Side-chain substitutions in an antibody Fv directed at a LysR family transcriptional regulator

The site posed a problem of mixed chemistry: small nonpolar side chains lay among acidic and basic ones, across helices, strands and loops. A binder had to cover the nonpolar patches without burying charges that lacked a partner. The target was a LysR family transcriptional regulator from Alphaproteobacteria, possibly a single domain of it.

Target sequence: MLQHRQLEAFNAVMISGSTVRAAELMGVTQPAVSRLIAELEAAVRFGLFDRVRGRLVPTPEGKLFHREVEASFVGLDRLQNAAASIRDYGTGSIRIASLAAAGTVIVP

Starting Fv: VH: EVQLVQSGAEVKKPGSSVKVSCKASGYTNTHQGVNWVRQAPGQGLEWMGEIIPHDGDTFYAQKFQGRVTITADKSTSTAYMELSSLRSEDTAVYYCARDNPYITIVKLLAYWGQGTTVTVSS VL: DIQMTQSPSSLSASVGDRVTITCRISENIDSLLAWYQQKPGKAPKLLIYAASILEDGVPSRFSGSGSGTDFTLTISSLQPEDFATYYCQHNYDNRMTFGQGTKLEIK

Structure prediction before any mutation:
């Protein structure tokens, strides 16, 4: 079962290039980031990073998976925007946001 | 299936060196570390160091810095650990071990060699 | 330096008993702790990583828990093949240290 916090940690490392910076972005400890990614790797059963010259570099599988993670976050943003529009409707304002096609849900 | 086969037992004199080999068979990834861990008789496990075969990057425990050299030959899928200036307290079983193929973000010793007994005695 | 202390150093138990082994770490390592089993004359075998995740092929009677500084390994119903020495190991910040070991003897 994939969990949002795991995907969040993975995305943060992909964006920042390190578990230390990802921890700063997420407001958690570096060991917590590493745990979340280890849990994610256990769930997907492929490695997400290689170690190259002391750095974490995404594997080909990690790059492919990150594209799906990014798409899922776009879908979540669209849900949050929809919720805000629904809430504004209740106050007498209606703003019709442009809705893209339904995003992909990652389910085990 | 990954298998790690180490070189045979050795008897050494104080002041000499020993070089233990560790050959991998089965699926291996040169970005996964090869670790060396030793165990003195009746004692616990002691991490010595690691090499990443892809780059040749090495990391040594401070206790062994200056006495241990870890190398790898990607063409033969073999790693080597050399310990110099041997003393009687270096008598131990020396293991090679490799990381889990799926869990890449942290170091986990998922595959282990059979161990090599090194005896240092006058 | 991160210090690791396992408790107890040794214990005896009977087949079917529930056994708990603890590992205390001098610094907060969140959940970056692994457990290994070693039988006499054999190499260690990875049981658990990230405090609570079972390695493939490890029987479900093994479980791990804890975070921060206090961790436990539990065997819910001890079997004859569980007679071994157990080690905790941290893998925080690319440092690797093992606990001193806990010897489990079967009565």
């Amino acid at each position: 079962m994939l969990q949002h916090r795991q995907l969040e940690a993975f995305n943060a490392v992909m964006i920042s290039g390190s578990t230390v910076r990802a921890a700063e972005l997420m407001g958690v400890t570096q060991p917590a980031v590493s745990r979340l990614i280890a849990e994610l790797e256990a769930a997907v059963r492929f490695g997400l990073f290689d170690r190259v010259r002391g750095r974490l570099v995404p594997t080909p599988e990690g790059k492919l998976f990150h594209r799906e993670v990014e798409a899922s976050f776009v879908g979540l943003d669209r849900l949050q925007n929809a919720a805000a529009s629904i809430r504004d409707y209740g106050t007498g304002s209606i703003r019709i946001a442009s809705l893209a096609a339904a995003g992909t849900v990652i389910v085990p | 299936e990954v298998q790690l086969v180490q070189s045979g037992a050795e008897v050494k004199k104080p002041g000499s060196s020993v070089k233990v080999s560790c050959k991998a068979s089965g699926y291996t990834n040169t970005h996964q570390g090869v670790n060396w861990v030793r165990q003195a008789p009746g004692q616990g496990l002691e991490w010595m160091g690691e090499i990443i075969p892809h780059d040749g990057d090495t990391f040594y425990a401070q206790k062994f810095q200056g006495r241990v050299t870890i190398t790898a030959d990607k063409s033969t899928s073999t790693a080597y650990m050399e310990l110099s200036s041997l003393r009687s307290e270096d008598t131990a079983v020396y293991y090679c071990a490799r990381d889990n193929p799926y869990i890449t973000i942290v170091k986990l010793l998922a595959y282990w060699g059979q161990g090599t007994t090194v005896t240092v005695s006058s | 330096d991160i210090q690791m202390t396992q408790s107890p150093s040794s214990l005896s138990a009977s087949v079917g008993d529930r056994v708990t082994i603890t590992c205390r770490i001098s610094e907060n390592i969140d959940s970056l702790l692994a457990w290994y089993q070693q039988k006499p004359g054999k190499a260690p075998k990875l049981l658990i990583y990230a405090a609570s995740i079972l390695e493939d092929g490890v029987p479900s009677r093994f479980s791990g828990s804890g975070s921060g500084t206090d961790f436990t390994l539990t065997i819910s119903s001890l079997q004859p093949e569980d007679f071994a020495t157990y080690y905790c190991q941290h893998n925080y910040d690319n440092r690797m240290t093992f606990g001193q070991g806990t010897k489990l003897e079967i009565k």

Residues were numbered sequentially along each chain, and those labelled heavy or light belonged to the antibody. All structures and changes in binding came from computation, with none measured experimentally. Each variant was built on and compared with the reference, the best design up to that point.

The first variant combined heavy T104V with light D30M and A50P. In CDR-H3, heavy Thr104 had hydrogen-bonded to target Glu41 and the Phe49 backbone. In CDR-L1, light Asp30 had lain against target Pro31 and Ala32 and formed a salt bridge with Arg35, which light Ala50 grazed. The predicted effect was strongly negative, and no reliable pose emerged. Removing the hydroxyl and carboxylate plausibly left polar target groups unpartnered.

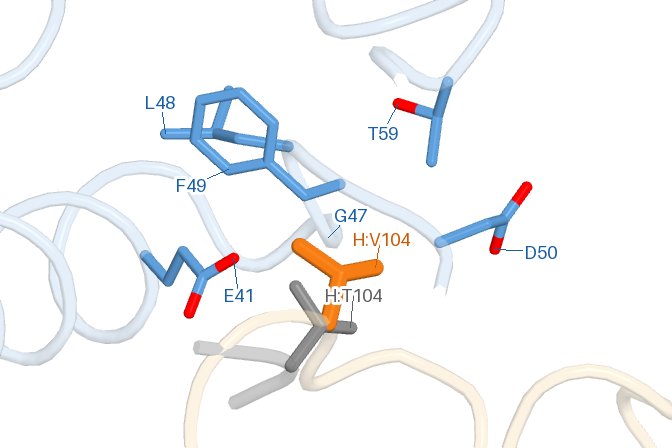
Heavy T104V overlaid on the reference pose near target Glu41 and Phe49, with the old side chain gray, the new one orange and target residues blue. Here and below, any dashes link polar atoms that lie close in one sampled model; the text counts only contacts that most of the models share.

Heavy K107E was next paired with light D30Q. Heavy Lys107 had no persistent target contact, whereas light Asp30 paired with target Arg35. This variant was predicted to bind far more weakly and could not be placed with confidence. Glutamine keeps polarity but loses the charge needed for a salt bridge, although the heavy-chain charge reversal may also have mattered.

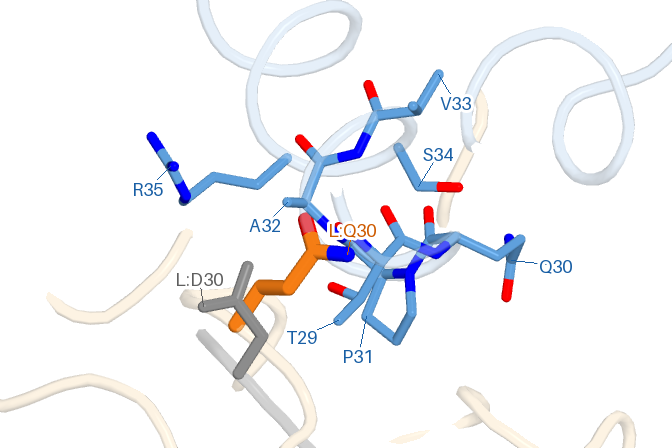
Light D30Q overlaid on the reference pose near target Pro31, Ala32 and Arg35.

Heavy D99N altered a CDR-H3 residue with no steady hold on the target. The prediction was essentially unchanged, and the reference was kept. Heavy Asn99 also made no lasting contact, while heavy Thr104 gained packing against target Gly47 and light Ser31 a hydrogen bond to Arg35. The charge at heavy position 99 appeared dispensable.

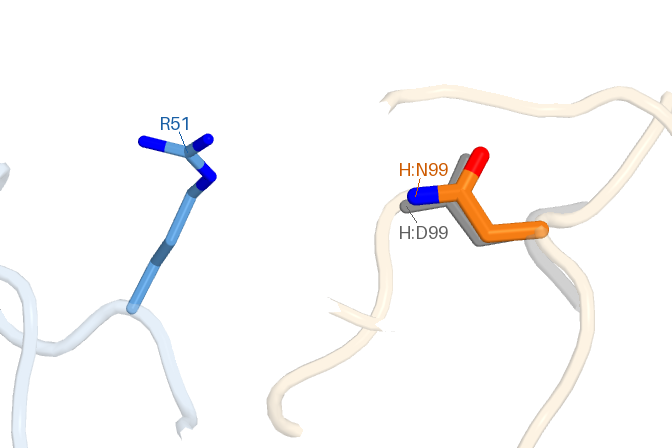
Heavy D99N with target Arg51.

Another variant carried heavy I103E and I105V with light Y49H. Heavy Ile103 had rested on target Ala38, Glu41 and Ala42, and heavy Ile105 among Thr19, Ser34, Ile37, Ala38 and Leu56. Light Tyr49, in the framework, had brushed target Ala42. The design came out far behind in the prediction, with no dependable pose. A carboxylate beside target Glu41 could have been repelled, and valine may have underfilled the nonpolar patch.

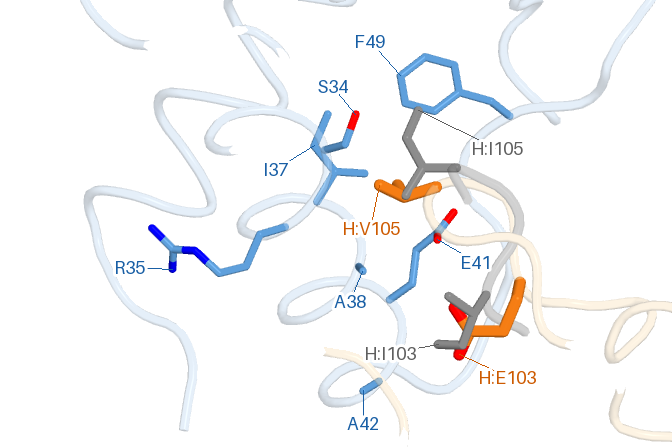
Heavy I103E and I105V overlaid on the reference pose near target Ile37, Ala38, Glu41 and Ala42.

Heavy T104Y and V106G were then combined with light D30W. Heavy Thr104 and light Asp30 had engaged target Glu41 and Arg35 respectively, while heavy Val106 only skimmed Ser34, Ala38 and Arg51. The set was predicted to destabilize the complex severely, and its placement remained uncertain. Large rings probably could not reproduce the compact polar contacts, and glycine may have loosened CDR-H3.

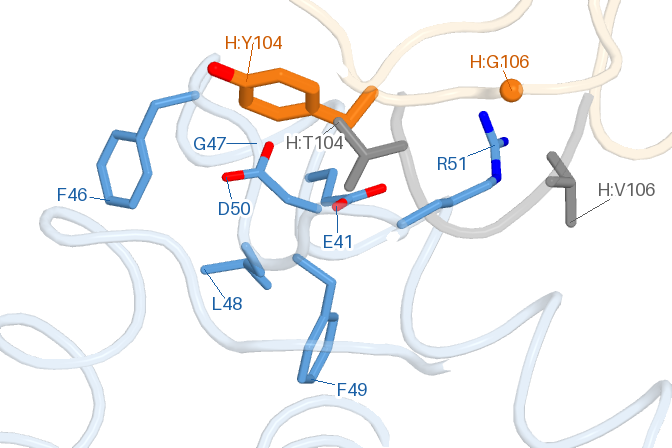
Heavy T104Y and V106G overlaid on the reference pose near target Glu41, Phe49 and Arg51.

Heavy D55Y, I105N and V106F followed. Asp55, in heavy CDR-H2, had hydrogen-bonded to the backbone of target Arg53; heavy Ile105 had covered the patch around Ile37, with heavy Val106 at its margin. The modelled interface deteriorated sharply, leaving no trustworthy pose. An amide on that nonpolar patch was a likely liability, though the two new rings could also have crowded the interface.

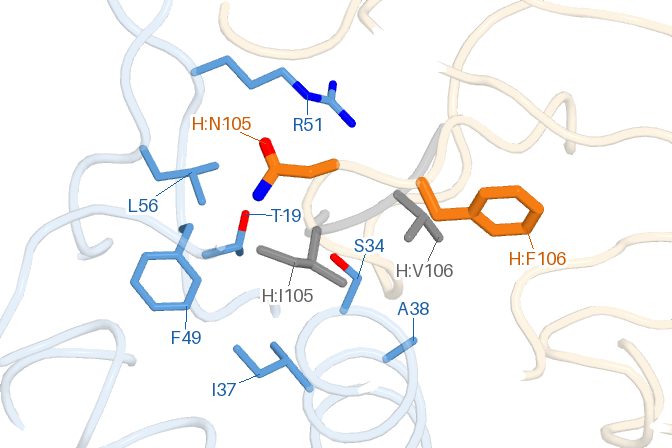
Heavy I105N and V106F overlaid on the reference pose near target Ile37, Ala38, Arg51 and Leu56.

Heavy G33V and D99L replaced residues in CDR-H1 and CDR-H3 that had no regular target contact. The predicted effect was negative, and the reference stayed as it was. Neither new side chain engaged the target, so the contacts offered no explanation.

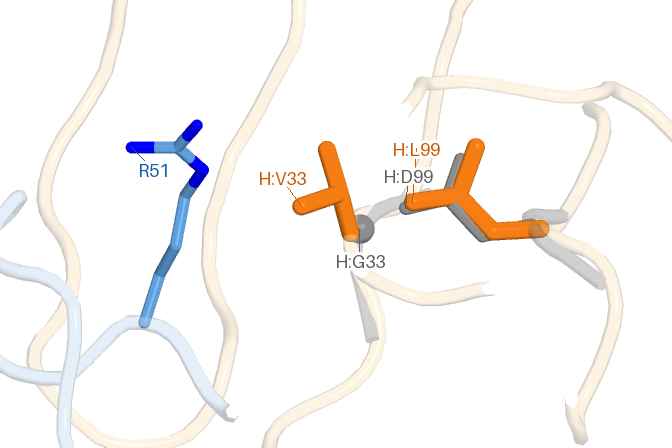
Heavy G33V and D99L with target Arg51.

The next variant joined heavy H31Y and N100S to light D56W. Heavy His31 had leaned on target Asp50, heavy Asn100 had no stable contact, and light Asp56 had formed a salt bridge with target Arg45. It was predicted to bind more tightly and became the reference. Heavy Tyr31 reached target Val52 as well as Asp50, heavy Ser100 made no steady contact, and light Trp56 only grazed Arg45. Heavy Thr104 added packing on target Gly47, and light Asp30 on Arg35. Broader coverage of the strand may have helped, and the lost salt bridge was apparently expendable.

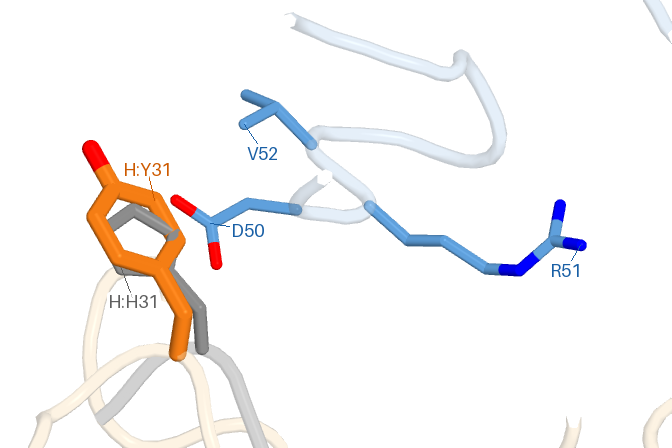
Heavy H31Y with target Asp50, Arg51 and Val52.

Heavy N29F was tried with light L32H. Heavy Asn29 had lightly touched target Asp50, and light Leu32 had nestled against Pro31, Ser34 and Arg35. Binding was predicted to be much weaker, and no convincing pose was found. A polar, rigid imidazole may have suited that helical surface less well than leucine, but the phenylalanine could have shared responsibility.

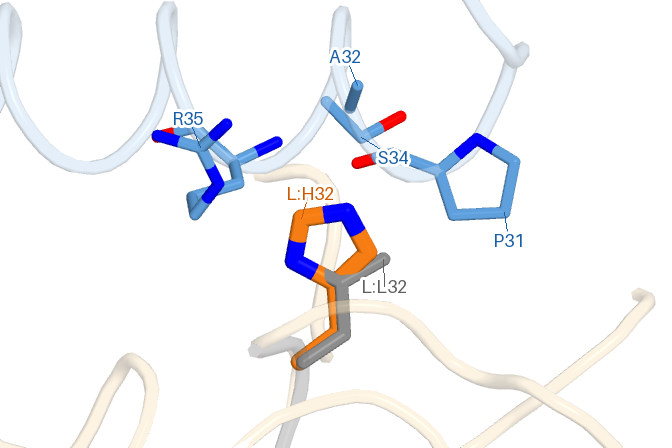
Light L32H overlaid on the reference pose near target Pro31, Ser34 and Arg35.

Heavy N29S was combined with light E55N and D93N. Of the original residues, only heavy Asn29 had met the target, marginally at Asp50. This combination came out behind in the prediction and was dropped. None of the new residues held a contact. Light Asp30 gained hydrogen bonds to target Thr29 and the Ala32 backbone but lost packing on Arg35, while light Ile53 left Ala42 and light Tyr92 left Pro31. The light chain seemed to have settled less snugly.

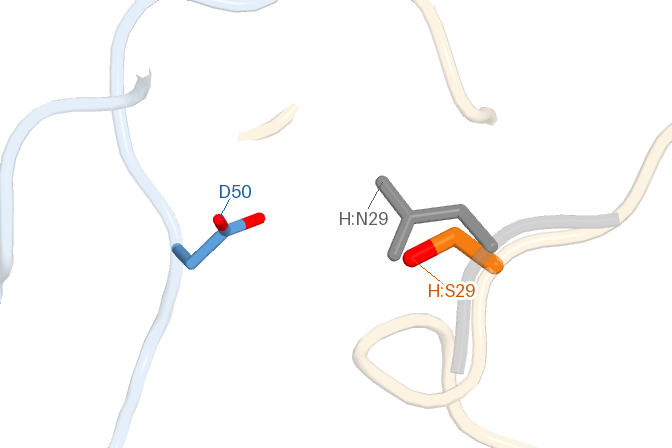
Heavy N29S with target Asp50.

Heavy D99T returned to the CDR-H3 aspartate that lacked steady target contact. The modelled interface improved, and the substitution was carried forward. Heavy Thr99 did not engage the target either, leaving the gain unexplained by contacts. Since asparagine had been neutral, removing the charge seemed insufficient; an effect of threonine on loop shape was possible.

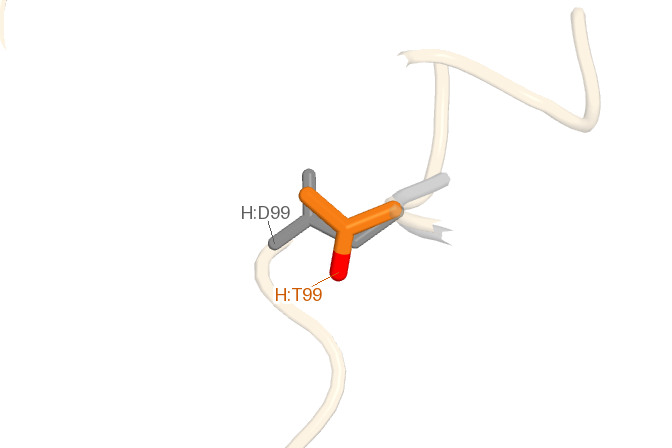
Heavy D99T, with no target residue close enough to be drawn.

Heavy Y31K and D57Y were then introduced together. Heavy Tyr31 had covered target Asp50 and Val52, and heavy Asp57, in CDR-H2, had scarcely reached Arg53 and Gly54. The pair was predicted to stabilize the complex and entered the reference. Heavy Lys31 kept the packing and added a backbone-to-backbone hydrogen bond with target Arg51, while heavy Tyr57 lay against Arg53 and Gly54. Heavy Ile52 and the Thr104 backbone also engaged target Arg51, and heavy Ile105 reached Phe49. A closer fit along the strand and loop was the likely benefit, though neither substitution was tested alone.

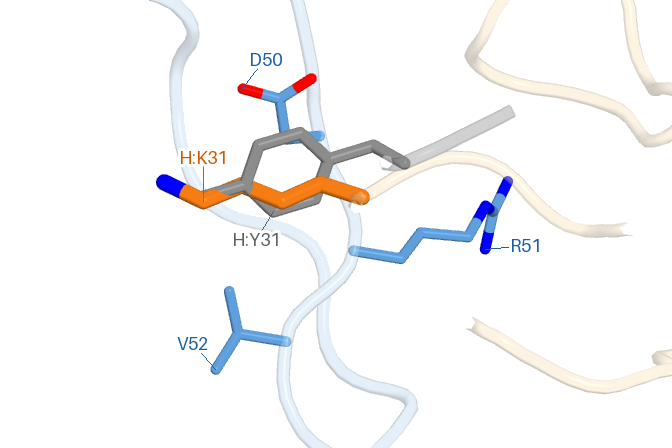
Heavy Y31K with target Asp50, Arg51 and Val52.

Light W56R replaced the CDR-L2 tryptophan that grazed target Arg45. The predicted effect was negligible, so tryptophan was retained. Light Arg56 brought a like charge near target Arg45, and heavy Phe59 gained contact with Gly54. Tolerance of that pairing suggested a peripheral position where water could screen the charges.

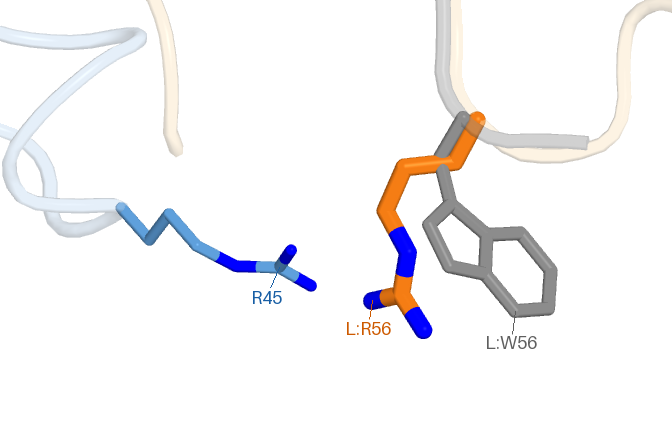
Light W56R with target Arg45.

Heavy I103Y was combined with light D30W and Y49I. Heavy Ile103 had spanned target Ala38, Glu41 and Ala42, light Asp30 had paired with Arg35, and light Tyr49 by now rested on Ala42. The modelled interface deteriorated greatly. Heavy Tyr103 lost target Ala38, light Trp30 touched Thr29 and Pro31 with no salt bridge, and light Ile49 lost contact. Heavy Ile105 also gave up target Ala38 and its backbone bond to Glu41. New hydrogen bonds from light Ser31 and Ala50 to target Arg35 apparently could not offset the poorer fit along the helix.

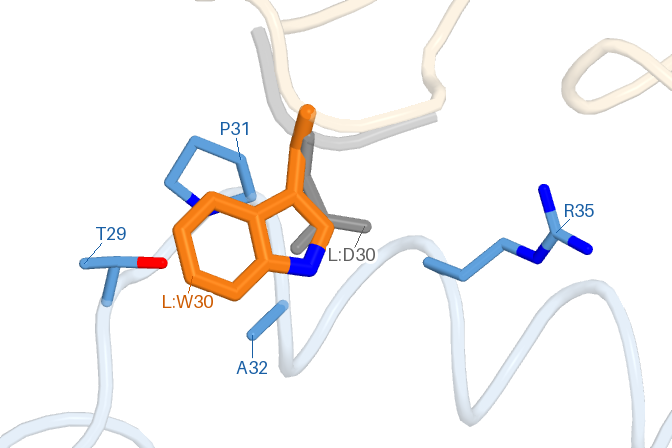
Light D30W with target Thr29, Pro31, Ala32 and Arg35.

Light I29L, D30K and Y92W changed residues around target Pro31, which light Ile29 had brushed and light Tyr92 had packed against; light Asp30 also bridged to Arg35. The predicted effect was strongly negative. Light Leu29 and Trp92 held no contact, and light Lys30 touched only Pro31. Despite some new packing elsewhere, heavy-chain contacts with target Arg51, Arg53 and Gly54 were lost. Reversing the charge that faced target Arg35 plausibly helped to shift the whole Fv.

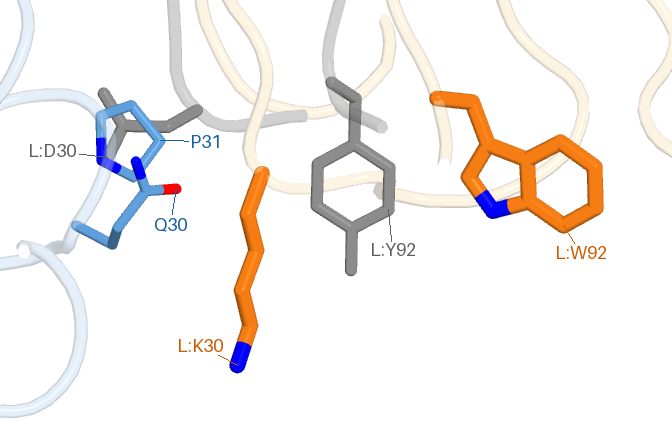
Light D30K and Y92W near target Gln30 and Pro31, with the earlier binder overlaid on the new pose.

The best design overall carried heavy H31K, D57Y, D99T and N100S with light D56W. It came out far ahead of the start in the prediction, with a confidently modelled interface.

Final Fv: VH: EVQLVQSGAEVKKPGSSVKVSCKASGYTNTKQGVNWVRQAPGQGLEWMGEIIPHDGYTFYAQKFQGRVTITADKSTSTAYMELSSLRSEDTAVYYCARTSPYITIVKLLAYWGQGTTVTVSS VL: DIQMTQSPSSLSASVGDRVTITCRISENIDSLLAWYQQKPGKAPKLLIYAASILEWGVPSRFSGSGSGTDFTLTISSLQPEDFATYYCQHNYDNRMTFGQGTKLEIK

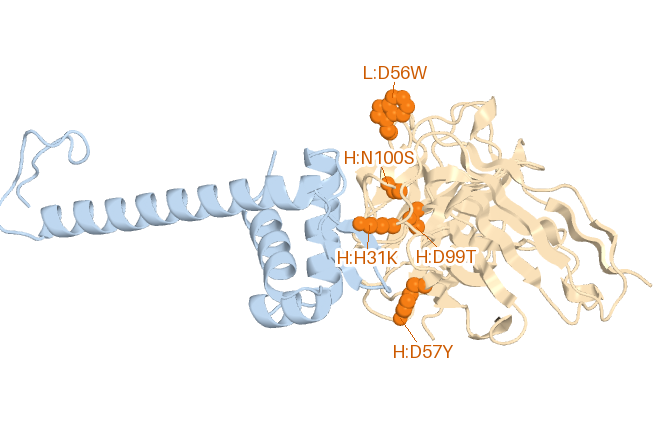
The final complex, with the target pale blue, the binder pale orange and side chains differing from the start as orange spheres.

The predictions favored keeping the CDR-H3 core: isoleucines at heavy 103 and 105 on the target helix around Ala38, and threonine at heavy 104 bonding to Glu41 and the Phe49 backbone. On the light chain they favored Asp30 opposite target Arg35, with Leu32 and Tyr92 against Pro31. Gains accompanied fuller coverage of target Asp50 to Gly54, ending with lysine at heavy 31 and tyrosine at heavy 57. Threonine was preferred at heavy 99 without direct contact, and light 56 was tolerant. The changes to avoid were polar, shorter or bulkier replacements for the core isoleucines, replacement of heavy Thr104, and loss of the acid at light 30, although each was tested only alongside other substitutions.